# Sequence variants of a nanobody designed against a DUF4873 domain-containing protein

Target, a DUF4873 domain-containing protein: MEDDGYDGPAVVIVGEERFATRARLLGQFQPLDGRYRWYGRLAADEALTRLVGDRGAAVILRTEEGFAEGRIGEPDLWNRYRIEGESAPPFHVPFGVEDVEPADDH

Starting nanobody, numbered sequentially along its chain: EVQLVESGGGLVQPGRSLTLSCAASGFAVSKYFIGWYRQAPGKQRELVAAILGRRTYYADSVKGRFTISRDNAKNSIYLQMNSLRPEDTALYYCAREVRILSPDDNPVWGQGTQVTVSS

All structures and binding effects here are predictions from modelled interfaces, not measurements.

## CDR2 and CDR3 side chains

The first variant has tryptophan in place of Tyr57, in the binder's CDR2, and is predicted to outperform the starting design. The start has no reliable binding pose, whereas Trp57 lies against target Ile60, Phe67 and Glu69 and hydrogen-bonds to Glu69. The indole plausibly suits this patch because it combines a broad nonpolar face with a hydrogen-bond donor. This variant becomes the working design.

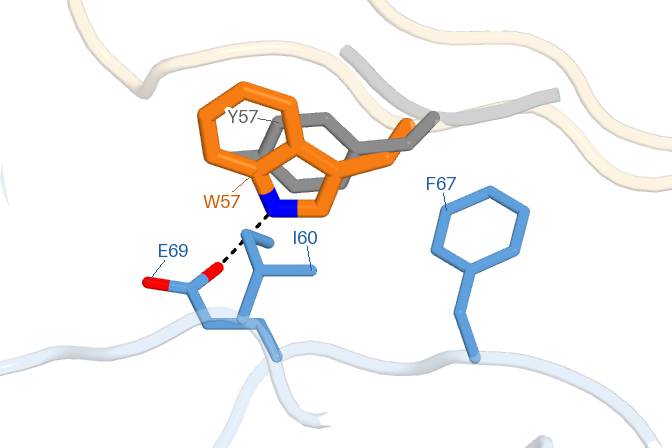
Tryptophan (orange) in place of Tyr57 (gray), with target Ile60, Phe67 and Glu69 (blue). Throughout, dashed lines are the polar contacts of just the one model drawn; the discussion ignores those that don't recur across predictions.

According to the model, tryptophan in place of Arg55 in CDR2 probably lowers affinity sharply. The arginine hydrogen-bonds to the backbone of target Phe67 and Pro89 and rests against Phe67 and Ala88. With tryptophan, no dependable pose emerges, perhaps because a rigid ring cannot reach the same backbone atoms. Arg55 stays.

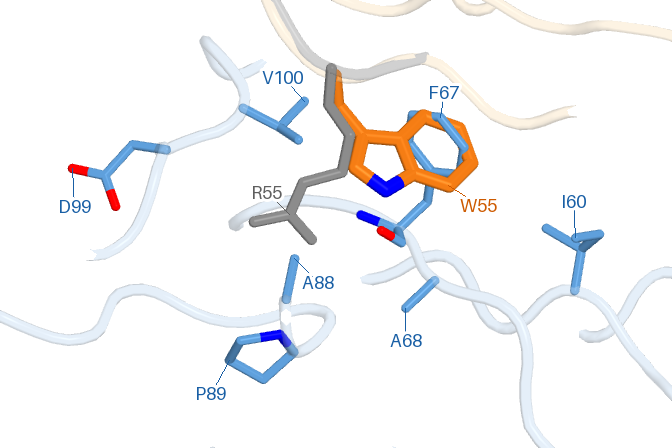
Tryptophan in place of Arg55, overlaid on the earlier pose beside target Phe67, Ala88 and Pro89.

The binder is next modified with glycine in place of Ile100 in CDR3, and its predicted affinity falls steeply. Isoleucine contacts target Pro9, Ala10, Val11, Arg62, Thr63 and Asp105. Glycine has no side chain to fill that space, which may explain why the pose becomes uncertain. The mutation is dropped.

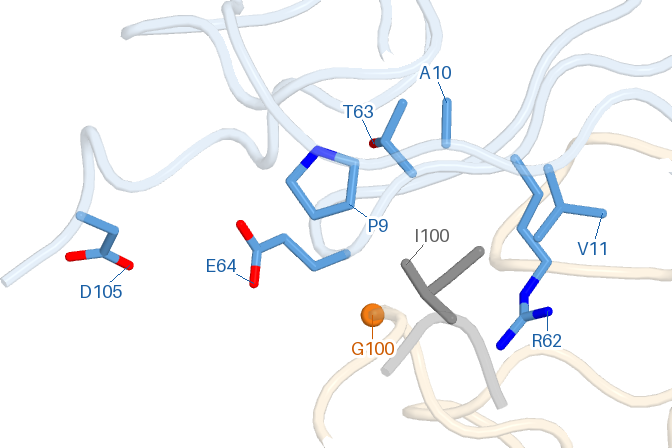
Glycine in place of Ile100, with target Pro9, Ala10, Val11, Arg62 and Thr63.

For valine in place of the neighbouring Leu101, the computed consequence is that binding roughly holds. Leucine touches target His106, while valine only grazes target Glu64. Around target Arg18, binder Glu97 gains a salt bridge, while binder Val98 loses its packing and binder Asp105 a backbone hydrogen bond. These shifts may offset one another, and the working design keeps Leu101.

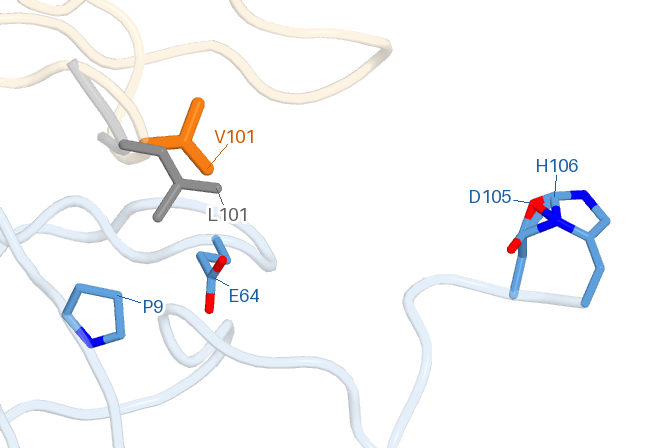
Valine in place of Leu101, with target Pro9, Glu64, Asp105 and His106.

A variant with tryptophan in place of Ala50 in CDR2 is predicted to underperform the working design by a wide margin. Alanine only brushes target Phe67, yet enlarging it leaves no credible pose. A light contact need not mean spare room, and the indole is probably too large here. Ala50 is retained.

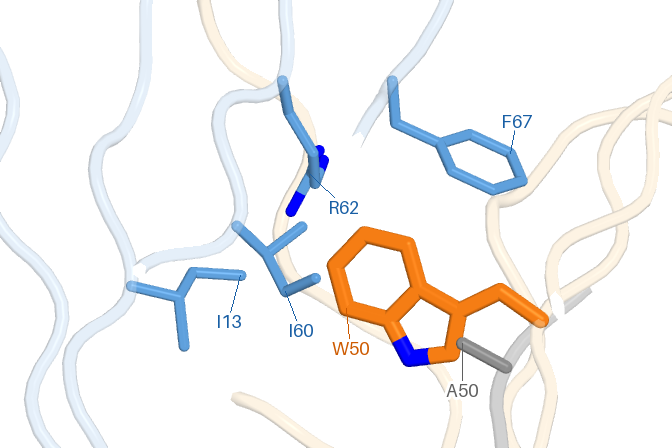
Tryptophan in place of Ala50, with target Ile13, Ile60, Arg62 and Phe67.

In the model, tryptophan in place of Val98 in CDR3 likely reduces affinity greatly. Valine lies against target Arg18 and makes a backbone hydrogen bond to target Arg62. The variant cannot be placed reliably, suggesting that the bulky ring disturbs this close approach. Val98 remains.

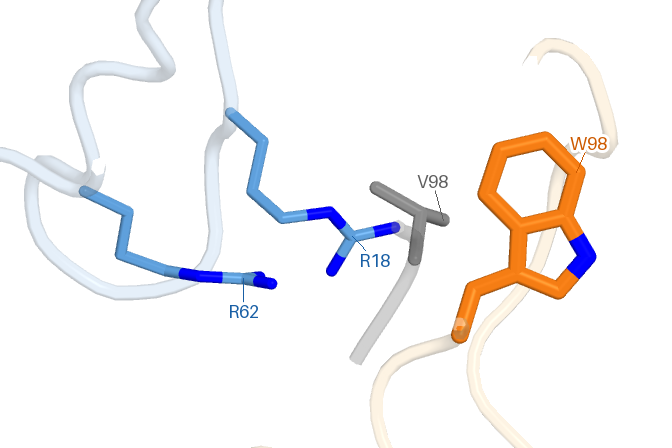
Tryptophan in place of Val98, with target Arg18 and Arg62.

When CDR3 takes glycine in place of Leu101, predicted affinity holds about steady. The contact with target His106 disappears, and glycine finds no lasting partner. Binder Leu52 gains contact with target Gly66, and binder Glu97 pairs with target Arg18. Meanwhile, binder Pro103 leaves target Ala20, and binder Asp105 loses its backbone hydrogen bond to Arg18. The Leu101 side chain thus appears dispensable, but removing it brings no advantage, so it stays.

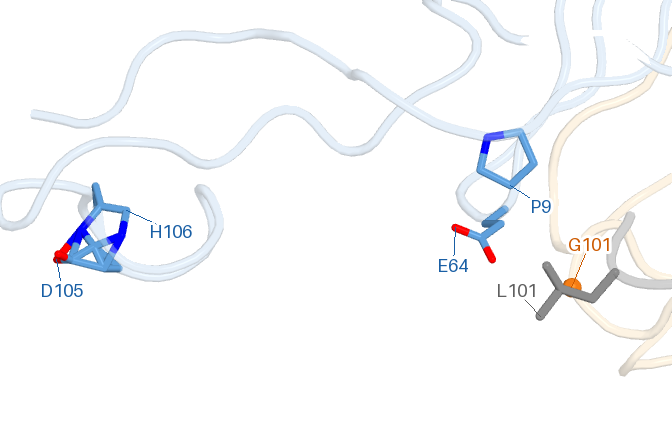
Glycine in place of Leu101, with target Pro9, Glu64, Asp105 and His106.

The next mutation is threonine in place of Leu52 in CDR2: modelled binding worsens greatly. Leucine sits against target Phe67 and Ala103, while the threonine variant has no well-defined pose. A shorter, more polar side chain presumably covers the aromatic ring poorly. Leu52 is kept.

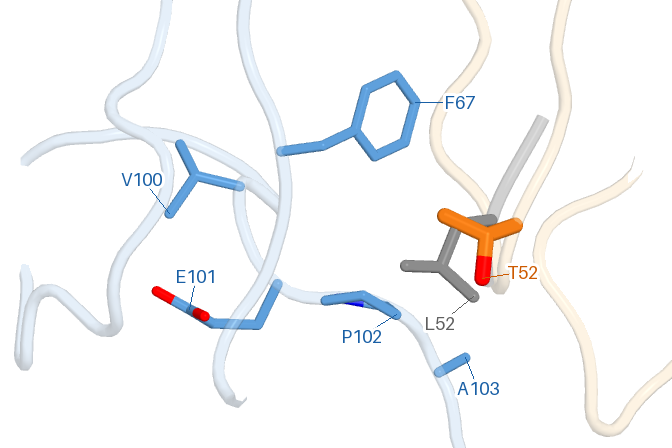
Threonine in place of Leu52, with target Phe67, Pro102 and Ala103.

With phenylalanine in place of Ile51, also in CDR2, the binder is predicted to fall far short of the working design. Isoleucine hardly reaches target Phe67, so direct contacts do not explain why the variant lacks a reliable pose. The ring might disturb the nanobody's own packing. Ile51 stays.

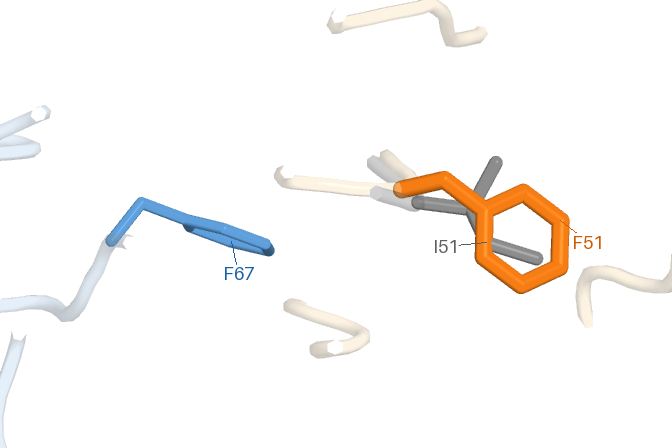
Phenylalanine in place of Ile51, overlaid on the earlier pose beside target Phe67.

## Along the CDR3 loop

By the model's estimate, valine in place of Ile100 probably boosts affinity. Valine keeps the contacts with target Pro9, Ala10, Arg62 and Thr63 and gives up target Val11 and Asp105. Target Arg18 gains a hydrogen bond from binder Tyr37 and a salt bridge with binder Glu97, while losing its backbone hydrogen bond with binder Asp105. Binder Leu101 now reaches target Pro9. Trimming one carbon while preserving the branch at the β-carbon may let the loop seat better. This variant, carrying Trp57 and Val100, becomes the working design.

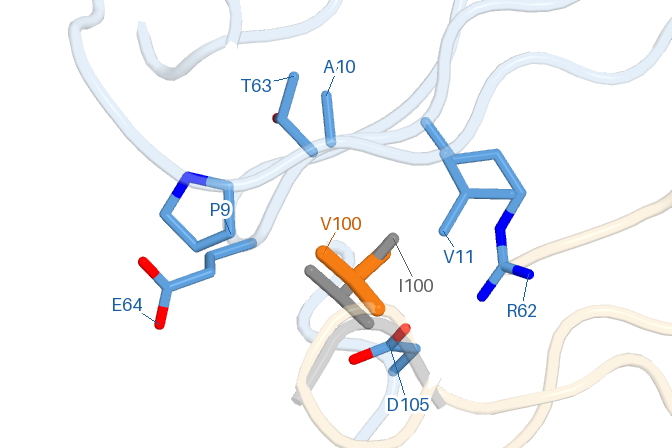
Valine in place of Ile100, with target Pro9, Ala10, Val11, Arg62 and Thr63.

Modifying the binder with threonine in place of Glu97 makes its expected affinity drop sharply. Glutamate touches target Ile13 and forms the salt bridge with target Arg18. Threonine is shorter and uncharged, a likely reason that no convincing pose remains. Glu97 is retained.

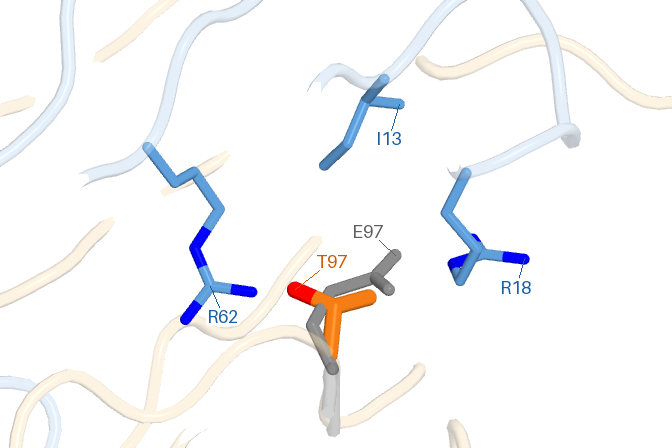
Threonine in place of Glu97, overlaid on the earlier pose beside target Ile13, Arg18 and Arg62.

For tyrosine in place of the binder's Leu101, the prediction is that binding worsens. Leucine now contacts target Pro9 and Glu64. Tyrosine lies against Glu64 and hydrogen-bonds to it, but loses Pro9. Since valine and glycine are tolerated in the earlier background, the cost may lie in accommodating the large ring. The mutation is not kept.

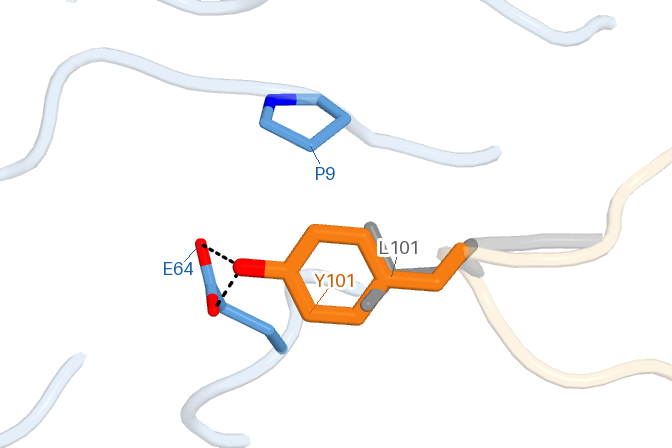
Tyrosine in place of Leu101, with target Pro9 and Glu64.

The variant with aspartate in place of Pro107 stands far below the working design in predicted binding. Proline rests against target Arg18, but aspartate makes no persistent contact despite its complementary charge. Binder Arg45 loses its packing and salt bridge with target Glu16, and binder Pro103 leaves target Ala20, although binder Leu52 gains target Gly66. Proline's rigidity may help shape the loop, and it stays.

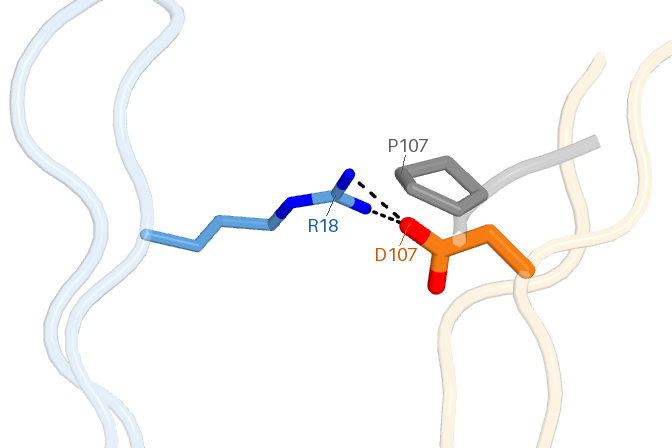
Aspartate in place of Pro107, with target Arg18.

The model indicates that arginine in place of Val98 probably lowers affinity by a large amount. The backbone hydrogen bond to target Arg62 survives, but neither this residue nor binder Pro107 still lies against target Arg18. Binder Arg45 also loses its salt bridge to target Glu16, and binder Pro103 its contact with target Ala20. Together with the tryptophan result, this suggests a size limit, perhaps compounded here by charge repulsion. Val98 is kept.

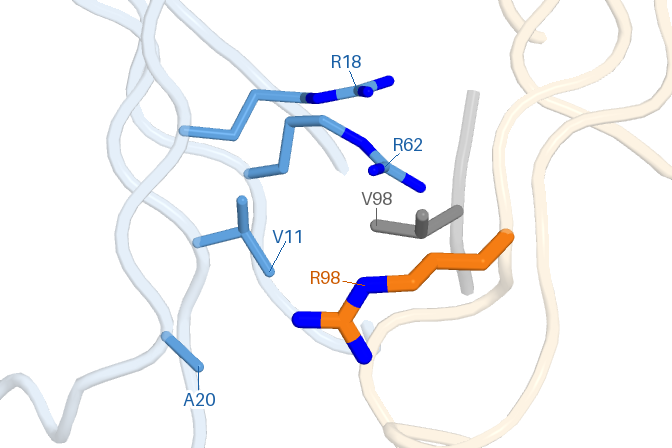
Arginine in place of Val98, with target Val11, Arg18, Ala20 and Arg62.

## Across the three CDRs

When CDR1 receives tryptophan in place of Phe33, computed affinity falls steeply. Both rings contact target Ile13, Arg62 and Phe67, but tryptophan loses target Ile60, and binder Arg45 loses its packing and salt bridge with target Glu16. The larger ring may shift the binder on the target's strands. Phe33 remains.

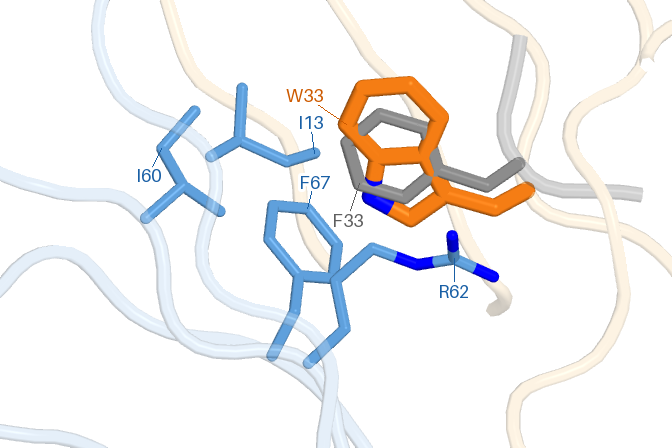
Tryptophan in place of Phe33, with target Ile13, Ile60, Arg62 and Phe67.

Next comes leucine in place of Val100 in CDR3: predicted binding becomes much worse. Valine fits against target Pro9, Ala10, Arg62 and Thr63, whereas leucine yields no trustworthy pose. Leucine is the same size as the tolerated isoleucine but branches farther from the backbone, so shape appears to matter. Val100 stays.

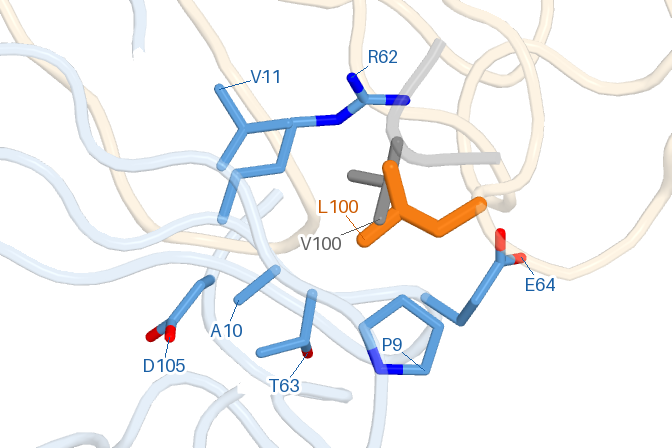
Leucine in place of Val100, with target Pro9, Ala10, Arg62 and Thr63.

A variant with leucine in place of Asp105 in CDR3 is predicted to outperform the working design. Aspartate has no stable target contact in this background, while leucine lies across target Arg18, Phe19 and Ala20, plausibly burying more nonpolar surface. In the framework, Gln44 meets target Glu16, Arg45 trades its salt bridge with Glu16 for a backbone hydrogen bond, and Leu47 reaches target Ile60. Binder Phe33 loses target Ile13, and binder Leu101 loses target Glu64. Leu105 joins Trp57 and Val100 in the working design.

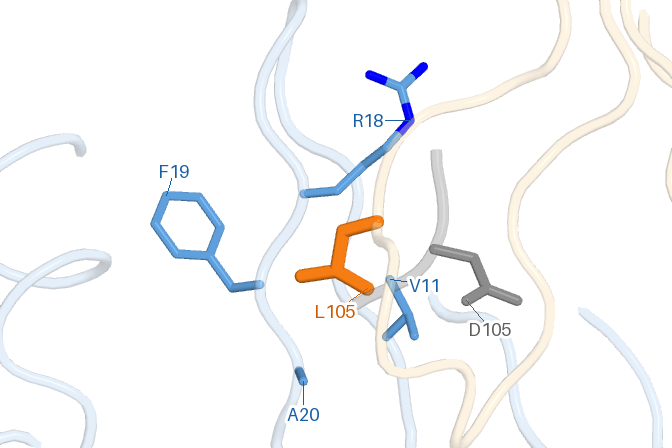
Leucine in place of Asp105, with the earlier binder overlaid on the new pose beside target Arg18, Phe19 and Ala20.

According to the model, asparagine in place of Val100 in CDR3 probably weakens affinity severely. Valine contacts target Pro9, Ala10, Arg62, Thr63 and now Glu64, while asparagine holds none of them. Binder Leu101 picks up target Val11 and Arg62, and binder Arg45 reverts from its backbone hydrogen bond to a salt bridge with target Glu16. Binder Gln44 leaves Glu16, and binder Leu52 leaves target Gly66. A polar amide without a β-branch seems poorly suited to this site, and valine is retained.

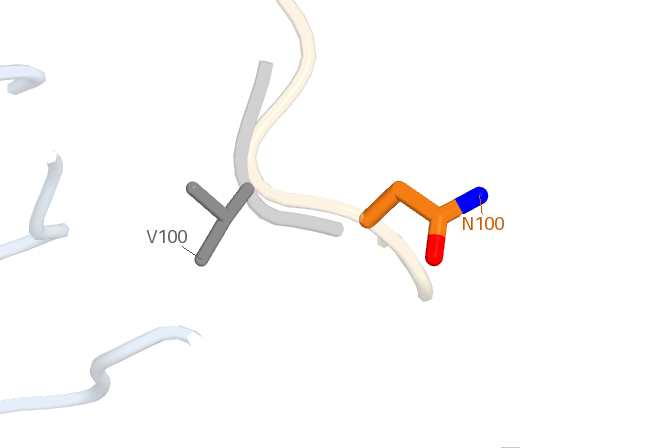
Asparagine in place of Val100, with the earlier binder overlaid on the new pose and no target residue near enough to draw.

With glycine in place of Leu52 in CDR2, the binder's expected affinity drops greatly. Leucine covers target Gly66 and Phe67, and glycine maintains neither contact. Binder Trp57 loses its hydrogen bond to target Glu69, which now lies near the like-charged binder Asp60, and binder Val98 leaves target Val11 and Arg18. A new hydrogen bond from binder Arg55 to the backbone of target Phe91 evidently does not compensate. As with threonine, lost nonpolar bulk is the likely cause, and Leu52 stays.

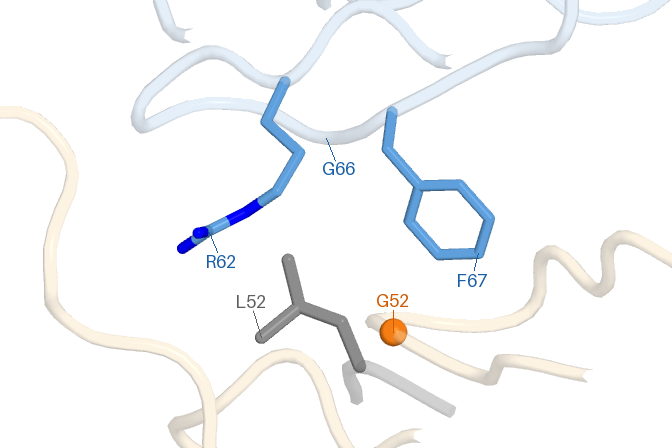
Glycine in place of Leu52, with target Arg62, Gly66 and Phe67.

## The whole interface

The highest-ranked design has tryptophan in place of Tyr57, valine in place of Ile100 and leucine in place of Asp105. It is predicted to bind far better than the start, with moderate confidence in its modelled interface.

Final sequence: EVQLVESGGGLVQPGRSLTLSCAASGFAVSKYFIGWYRQAPGKQRELVAAILGRRTWYADSVKGRFTISRDNAKNSIYLQMNSLRPEDTALYYCAREVRVLSPDLNPVWGQGTQVTVSS

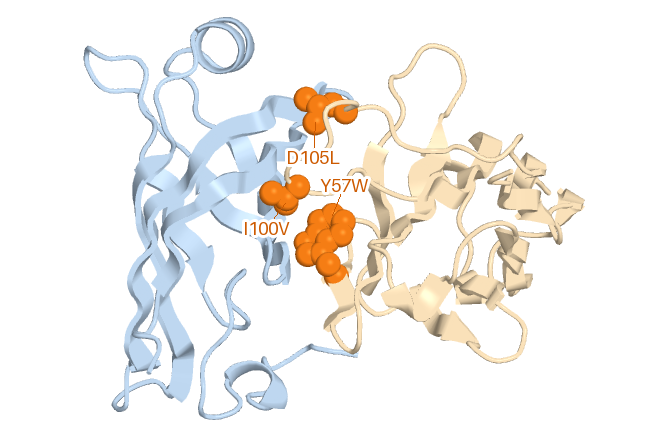
The final complex, with the target pale blue, the binder pale orange and the side chains that differ from the start as orange spheres.

Around target Ile60 and Phe67, the predictions favor a fitted nonpolar surface made of binder Phe33, Leu47, Ala50, Leu52 and Trp57. Hydrogen bonds complete it, from Trp57 to target Glu69 and from binder Arg55 to the target backbone.

Around target Arg18, they favor a negative charge at binder position 97, a compact valine at 98, a nonpolar leucine at 105 and proline at 107. Framework Tyr37 adds a hydrogen bond to this arginine, while framework Gln44 and Arg45 meet target Glu16. Against target Pro9, Ala10, Arg62 and Thr63, binder position 100 does best with a small, β-branched nonpolar residue, valine ahead of isoleucine. Position 101 is more permissive, accepting leucine, valine or glycine, though tyrosine fares worse.

The predictions disfavor bulkier side chains at binder positions 33, 50, 51 and 98, smaller ones at 52, and glycine, leucine or asparagine at 100. They also argue against exchanging Arg55 for tryptophan, Glu97 for uncharged threonine, or the rigid Pro107 for aspartate.